Biochemist: The target is a ParE-like toxin domain-containing protein from a Poribacteria bacterium: MEHIPDEDFWEFAEKLPRKIQKRIPQKFELLRRHPRHPSLNFKKVGPRLWSIRITKGYRALALEKDDTFVWNWVGKHDEYMRRIP

The starting antibody Fv, with heavy (HC) and light (LC) chains each numbered sequentially, is: VH: EVQLVQSGAEVKKPGESLKISCKGSGYNSIYYAIAWVRQMPGKGLEWMGMIGLKKGRTRYSPSFQGQVTISADKSITTAYLQWSSLKASDTAMYYCARVNRVFWTLLDYWGQGTLVTVSS VL: DIVMTQTPLSSPVTLGQPASISCRSSQSLSDPDVWTFLSWLQQRPGQPPRLLIYKASDRFSGVPDRFSGSGAGTDFTLKISRVEAEDVGVYYCMQNDQLPLTFGGGTKVEIK

Here is the predicted structure of the unmutated complex.
């Protein structure tokens, strides 16, 4: 399973507080090595839509495509709730 | 293997325009950015800016904002660095480097450099 | 902008002996439970820079184990345990914690 943050993802990430931005690379390394790690809360939240927890207040979303997850959004929990079914 | 191949050396006069290139291969370029770094003769390294190859989004160092234009042609995996009017002080070696966003803004692979000489 | 300061400016060393290069950042590059985005580059004479160390202490692919990085906060060190002839060149630290990316002034390693 491959995890790829795209250019849209990084555009959203760069708008976040610096401390949140700096946690993102570590979360992606953890996701690649230990996708079931409890702190990630990696789960399906809609048709082909998956999420991870960056921090208590921030989430990321991916679209599943074959054996690949393309991560295209990261942001505040409130906006996350509006983006999932 | 990841490779960045830059255009050849340039000899120019003050006031002339110039566009140099950096072509990437051996990786899926739409998931990376290309940075430009200047090295003036006998001096250290200066980050000029970077461009994403999926959407062409640019970020400039404040020192270079308005001084150069960074652009890309994603169909040929190529980034460009461009001057509208060269100055003698633009004489330098210019490197491109791949930006690995997984390690935030890591410059992991570097091009061979393009020497730009601007003199009367 | 984060200012990166390297010492020494020049490090003449006898073949087979160690070299040690220091880098200091104007701001802390460390936070609890967060990677340190500090890198070291090598530029051999007439060649482009190449990545040696990232995350303060991780060796990049193909880099010999005689190169090691250490440090946290504002103080970082690159060590070459036994200097070889091909290690001659200029070494730069670089912070990739925030934009603009900034480099130290460089340390020239040469054989005496």
């Amino acid at each position: 399973m491959e995890h790829i943050p795209d250019e849209d993802f990084w555009e959203f990430a760069e708008k976040l507080p610096r401390k949140i931005q700096k946690r993102i690379p570590q979360k992606f390394e953890l996701l690649r090595r230990h996708p079931r790690h409890p702190s990630l809360n990696f789960k399906k939240v809609g048709p082909r839509l998956w999420s991870i927890r960056i921090t208590k207040g921030y989430r990321a979303l991916a679209l599943e495509k074959d054996d690949t997850f393309v991560w295209n959004w990261v942001g505040k929990h409130d906006e996350y709730m509006r983006r999932i079914p | 293997e990841v490779q960045l191949v830059q255009s050849g050396a340039e000899v120019k006069k003050p006031g002339e325009s110039l566009k140099i290139s950096c072509k990437g291969s051996g990786y899926n370029s739409i998931y990376y950015a290309i940075a430009w770094v200047r090295q003036m003769p006998g001096k250290g390294l200066e980050w000029m800016g970077m461009i994403g190859l999926k959407k062409g989004r640019t970020r400039y160092s404040p020192s270079f904002q308005g001084q150069v234009t960074i652009s890309a042609d994603k169909s040929i995996t190529t980034a460009y660095l461009q001057w509208s009017s060269l100055k003698a002080s633009d004489t330098a070696m210019y490197y491109c480097a791949r930006v690995n966003r997984v390690f935030w803004t890591l410059l992991d692979y570097w091009g061979q450099g393009t020497l730009v000489t601007v003199s009367s | 902008d984060i200012v990166m300061t390297q010492t020494p400016l020049s490090s003449p060393v006898t073949l087979g002996q160690p070299a040690s290069i220091s880098c200091r950042s104007s701001q802390s590059l460390s936070d609890p439970d967060v990677w340190t985005f500090l890198s070291w580059l090598q530029q051999r004479p007439g060649q482009p820079p190449r990545l040696l160390i990232y995350k303060a202490s991780d060796r990049f692919s193909g880099v010999p184990d005689r190169f090691s990085g250490s440090g946290a906060g504002t103080d970082f060190t690159l060590k070459i345990s036994r200097v070889e002839a091909e290690d001659v060149g200029v070494y730069y630290c670089m912070q990739n914690d925030q934009l603009p990316l900034t480099f130290g002034g460089g340390t020239k390693v040469e054989i005496k």

Structural biologist: Every structure here is a computed model, so each verdict on binding is a prediction rather than a measurement.

Biochemist: What does HC Gly56→Arg do?

Structural biologist: It is predicted to be harmless but no help, so the starting design remains the incumbent. Arginine only grazes target Glu7, as glycine does. Elsewhere, LC Asp33 gains a salt bridge to target Arg23, while HC Arg57 loses a backbone hydrogen bond to target Glu7.

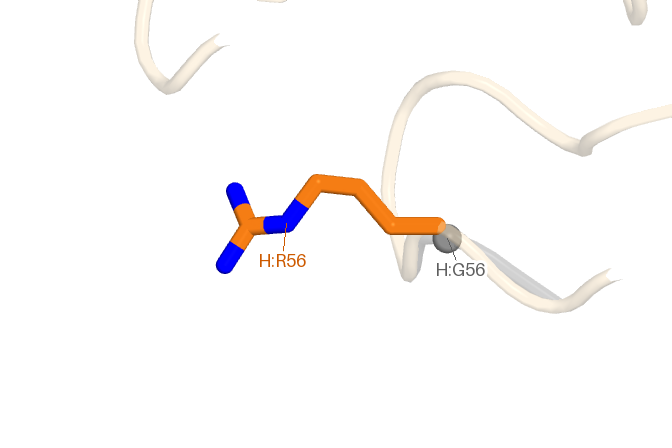
HC Gly56→Arg, with the old residue gray and the new orange; target residues, blue in close-ups, are too distant to appear here. Here and below, any dashes link polar atoms that lie close in one sampled model; the text goes by what most predictions agree on, which may be fewer bonds.

Biochemist: And next door, HC Arg57→Asn?

Structural biologist: That candidate ranks about the same. Arginine lies against target Glu11 and forms a salt bridge with target Glu14. Asparagine gives up the bridge but hydrogen-bonds to Glu11 and keeps the backbone bond to target Glu7, which may compensate.

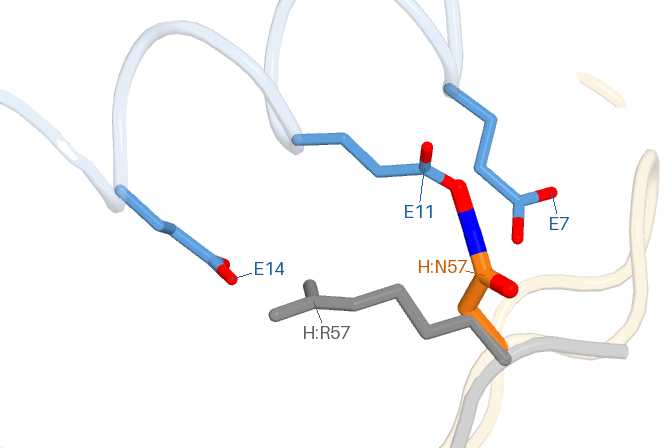
HC Arg57→Asn beside target Glu7, Glu11 and Glu14.

Biochemist: How about HC Gly52→Tyr with HC Arg57→His?

Structural biologist: Predicted affinity is lower. Tyrosine rests against target Glu7 and Trp10, where glycine hardly reaches Glu7, but histidine loses arginine's contacts with target Glu11 and Glu14. The salt bridge from LC Asp31 to target Lys22 is among the other losses. Either edit could be responsible.

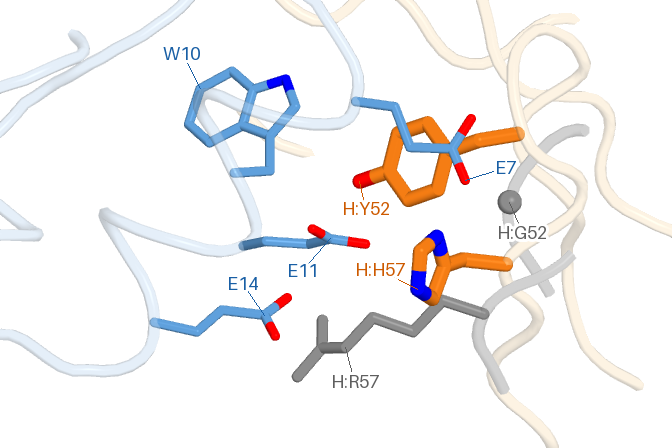
HC Gly52→Tyr and HC Arg57→His with target Glu7, Trp10, Glu11 and Glu14.

Biochemist: What happens with HC Arg101→Lys plus LC Leu29→Ile?

Structural biologist: The pair ranks worse. Lysine still touches target Trp10 but, despite its charge, lacks arginine's salt bridge to target Glu14. Isoleucine loses leucine's faint contact with target Lys22, and nearby LC Asp31 loses its bridge to that lysine. Both edits are conservative, and their effects can't be separated here.

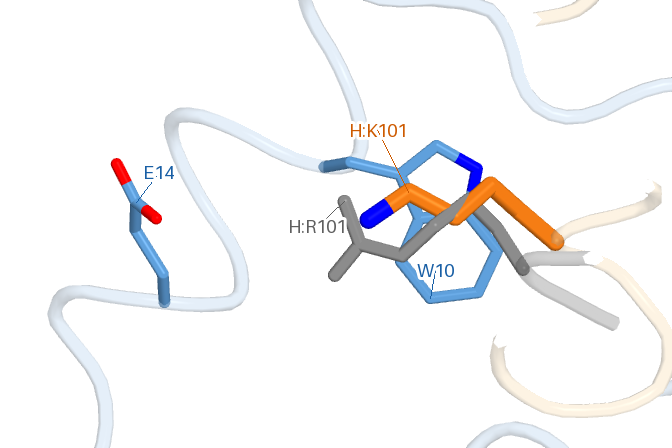
HC Arg101→Lys with target Trp10 and Glu14.

Biochemist: And HC Trp104→Ile together with LC Asp33→Thr?

Structural biologist: By the model, this candidate is less likely to bind. Tryptophan spans target Trp10, Gln21 and Pro25, whereas the smaller isoleucine reaches only Pro25. Threonine adds a hydrogen bond to target Arg23, but in the same loop LC Asp31 lets go of target Lys22, and LC Trp35 of target Gln26. The cost could come from either chain.

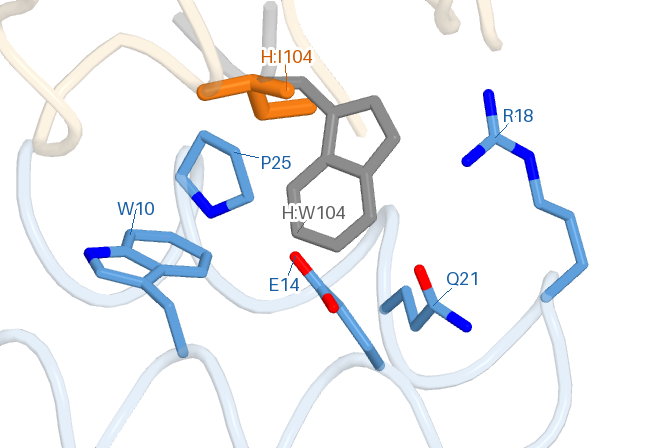
HC Trp104→Ile among target Trp10, Glu14, Arg18, Gln21 and Pro25.

Biochemist: What about HC Gly52→Lys with HC Lys55→Tyr?

Structural biologist: It ranks far worse. In the incumbent, HC Gly52 just brushes target Glu7, and HC Lys55 forms salt bridges with target Asp8 and Glu11. The candidate can't be placed reliably on the target, so its contacts are unknown. Losing that charge pairing and crowding the glycine's position are both plausible causes.

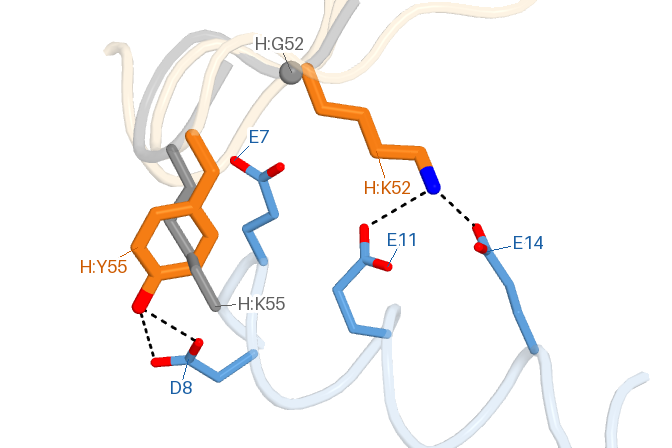
HC Gly52→Lys and HC Lys55→Tyr with target Glu7, Asp8, Glu11 and Glu14.

Biochemist: How does HC Lys55→Ser fare?

Structural biologist: The edit is predicted to be harmful. Short, neutral serine loses the bridges to target Asp8 and Glu11 and only skims target Glu7, while HC Arg57 loses its backbone bond there. Since this edit comes alone, it suggests that the acidic patch favors a long, positive side chain at this position.

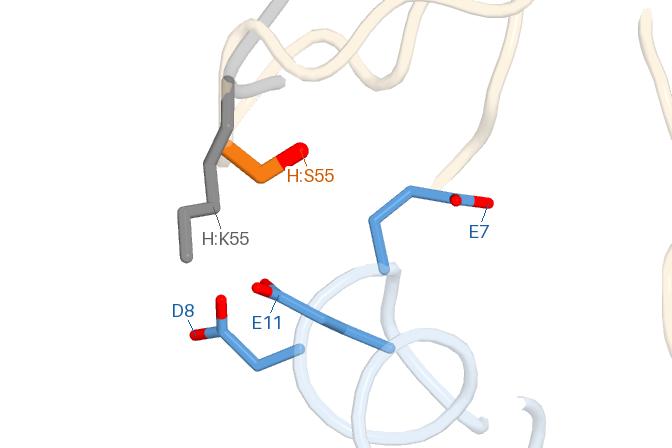
HC Lys55→Ser beside target Glu7, Asp8 and Glu11.

Biochemist: Over in CDR-H1, what about HC Tyr31→Val?

Structural biologist: Predicted affinity drops. Tyrosine lies against target Ile4, in a strand, and target Asp6, in the loop that follows. Valine keeps only the Ile4 contact.

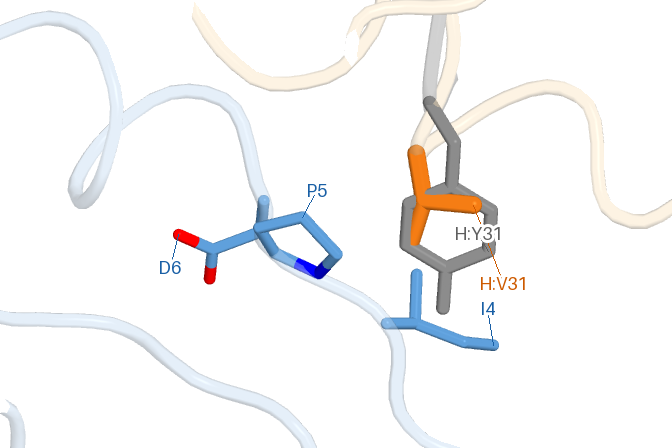
HC Tyr31→Val with target Ile4, Pro5 and Asp6.

Biochemist: And HC Tyr31→Leu?

Structural biologist: That ranks about level with the incumbent, still the starting design. Leucine also keeps only target Ile4, so losing target Asp6 can't by itself explain valine's result. Leucine's longer reach may fit better, or a new contact between LC Val34 and target Arg23 may compensate.

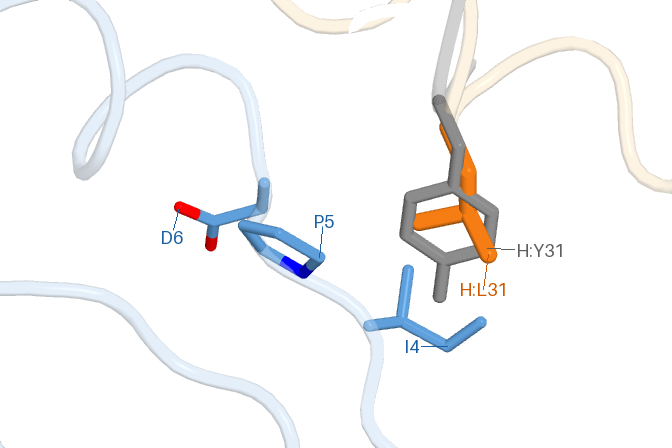
HC Tyr31→Leu with target Ile4, Pro5 and Asp6.

Biochemist: What does HC Trp104→Arg do?

Structural biologist: It is predicted to be helpful, and this candidate becomes the incumbent. Arginine trades tryptophan's contacts with target Trp10, Gln21 and Pro25 for one with target Lys22. HC Lys55 settles against target Glu11 and HC Val102 against target Pro5, but HC Arg101 loses its bridge to target Glu14, and LC Asp97 its backbone bond to target Arg18. Those mixed changes don't clearly explain the gain.

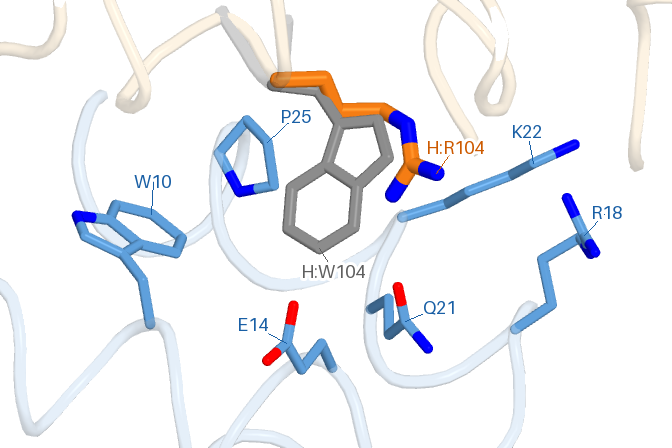
HC Trp104→Arg among target Trp10, Glu14, Arg18, Gln21, Lys22 and Pro25.

Biochemist: On that background, how does HC Gly52→Tyr do alone?

Structural biologist: It ranks worse. Tyrosine makes fuller contact with target Glu7 than glycine does, and HC Arg101 regains target Glu14, although HC Lys55 no longer rests against target Glu11. Every candidate replacing this glycine has fallen behind, so the loop may need its small size or backbone freedom.

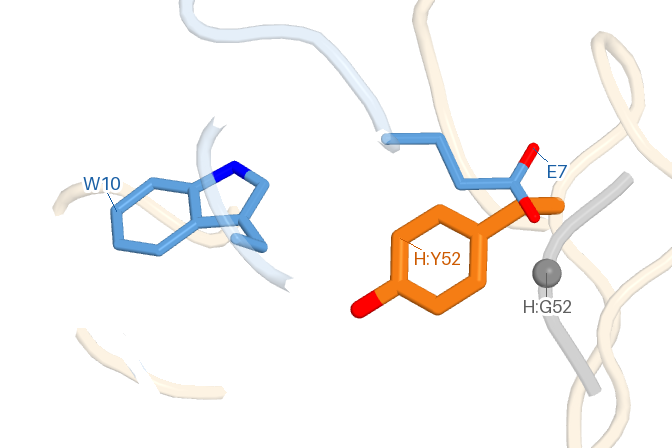
HC Gly52→Tyr beside target Glu7 and Trp10.

Biochemist: And HC Arg101→Gly?

Structural biologist: Predicted affinity is essentially unchanged, and the incumbent stays. Here arginine leans on target Trp10 without bridging to target Glu14, so it may have little to lose. Glycine scarcely reaches Trp10, while HC Tyr31 picks up a contact with target Val70.

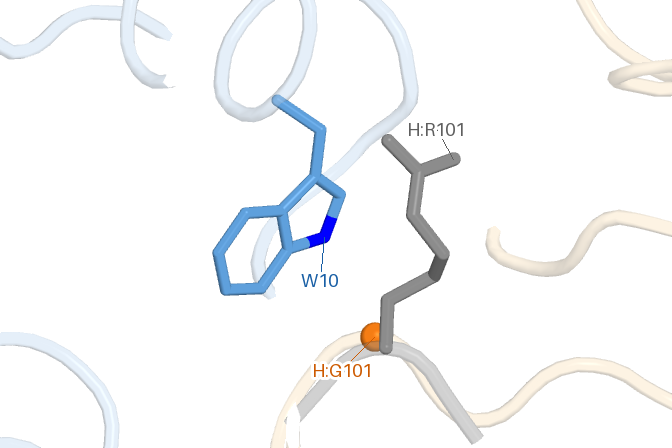
HC Arg101→Gly beside target Trp10.

Biochemist: What about LC Val34→Gly with LC Trp35→Tyr?

Structural biologist: Together they are predicted to be harmless, but they aren't carried forward. Glycine gives up most of valine's contact with target Lys22, Arg23 and Gln26. Tyrosine covers target Pro25, Gln26 and Glu29 as tryptophan does, exchanging a backbone bond to Gln26 for a hydrogen bond to Glu29. LC Lys55 also gains a bridge to that glutamate, so gains and losses along this helix may cancel.

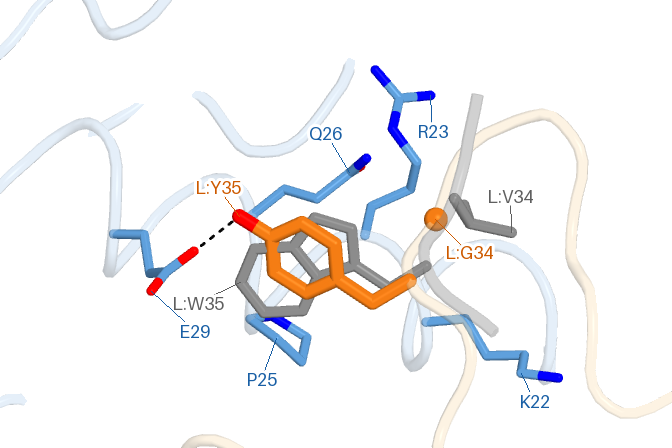
LC Val34→Gly and LC Trp35→Tyr with target Lys22, Arg23, Pro25, Gln26 and Glu29.

Biochemist: How does HC Thr105→Tyr compare?

Structural biologist: The model finds it more likely to bind, making it the incumbent. Threonine has no stable contact with the target, and tyrosine only brushes target Glu14. However, HC Arg101 recovers its bridge to Glu14, HC Arg104 hydrogen-bonds to target Gln21, and HC Lys55 lies against target Asp8. The ring may act indirectly, by positioning its neighbors.

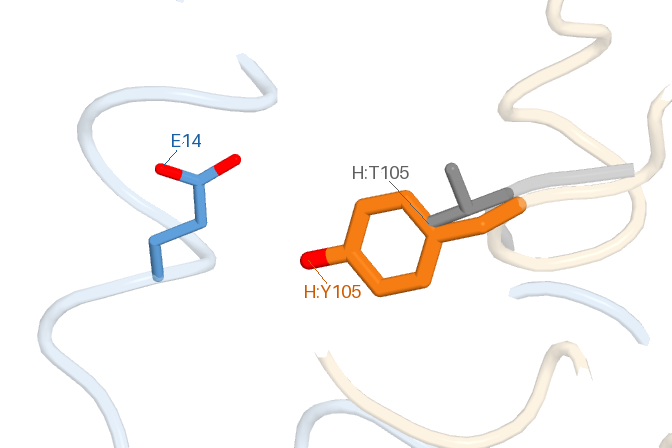
HC Thr105→Tyr beside target Glu14.

Biochemist: And HC Tyr31→Lys with LC Asp31→Glu?

Structural biologist: Predicted affinity is higher, and both edits are kept. Lysine retains target Ile4 but not target Asp6, while HC Ile30 now touches Ile4 and HC Lys54 shifts its packing from target Glu7 to Asp6. Glutamate preserves the bridge to target Lys22, which LC Phe37 now also contacts. Extra positive charge near an acidic stretch may help, as may glutamate's longer reach, but neither edit can take the credit alone.

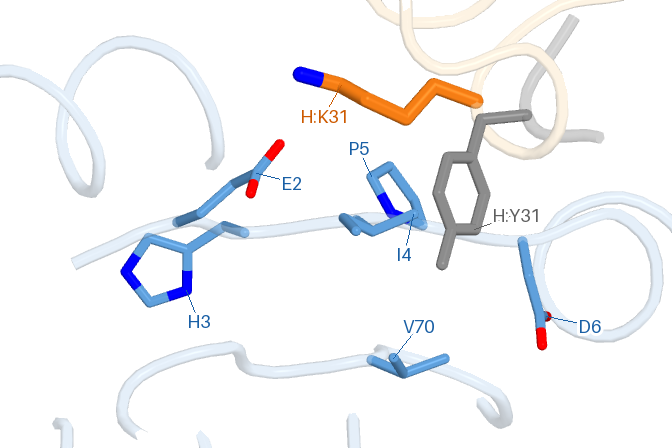
HC Tyr31→Lys with target Glu2, His3, Ile4, Pro5, Asp6 and Val70.

Biochemist: Which design ranks best overall?

Structural biologist: That one, which ranks far better than the start and has a confidently predicted interface. It carries HC Tyr31→Lys, HC Trp104→Arg, HC Thr105→Tyr and LC Asp31→Glu.

Its sequence is: VH: EVQLVQSGAEVKKPGESLKISCKGSGYNSIKYAIAWVRQMPGKGLEWMGMIGLKKGRTRYSPSFQGQVTISADKSITTAYLQWSSLKASDTAMYYCARVNRVFRYLLDYWGQGTLVTVSS VL: DIVMTQTPLSSPVTLGQPASISCRSSQSLSEPDVWTFLSWLQQRPGQPPRLLIYKASDRFSGVPDRFSGSGAGTDFTLKISRVEAEDVGVYYCMQNDQLPLTFGGGTKVEIK

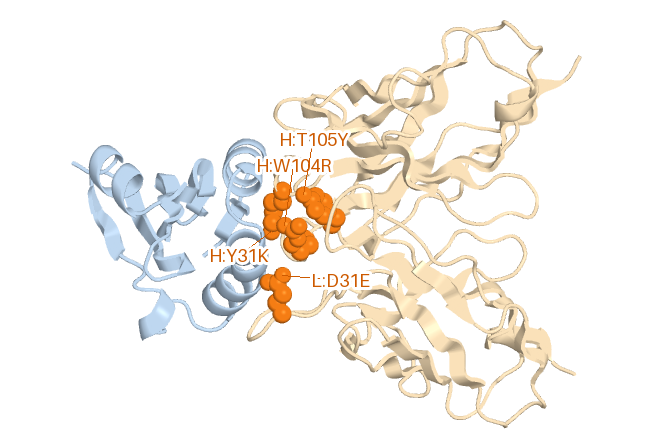
The whole final complex, with the target pale blue, the binder pale orange and the side chains that differ from the start as orange spheres.

Biochemist: So what does this target want from a binder?

Structural biologist: The predictions favor long, positive side chains facing target Asp6, Asp8, Glu11 and Glu14, supplied by HC Lys54, Lys55, Arg57, Arg59 and Arg101. The case is clearest for HC Lys55, whereas HC Arg57 tolerates asparagine, and HC Arg101 tolerates glycine when its bridge is already absent.

Along the helix bearing target Lys22, they favor acidic partners for that lysine, LC Glu31 and Asp97, and aromatic rings over target Pro25, LC Trp35 and Phe37. HC Arg104 and Tyr105 each improve predicted binding as single edits. Against target Ile4, HC position 31 seems to prefer a side chain longer than valine.

They argue against enlarging HC Gly52 or removing the charge of HC Lys55. They also caution against judging an edit by its own contacts, since a side chain can touch more of the target while the design ranks worse.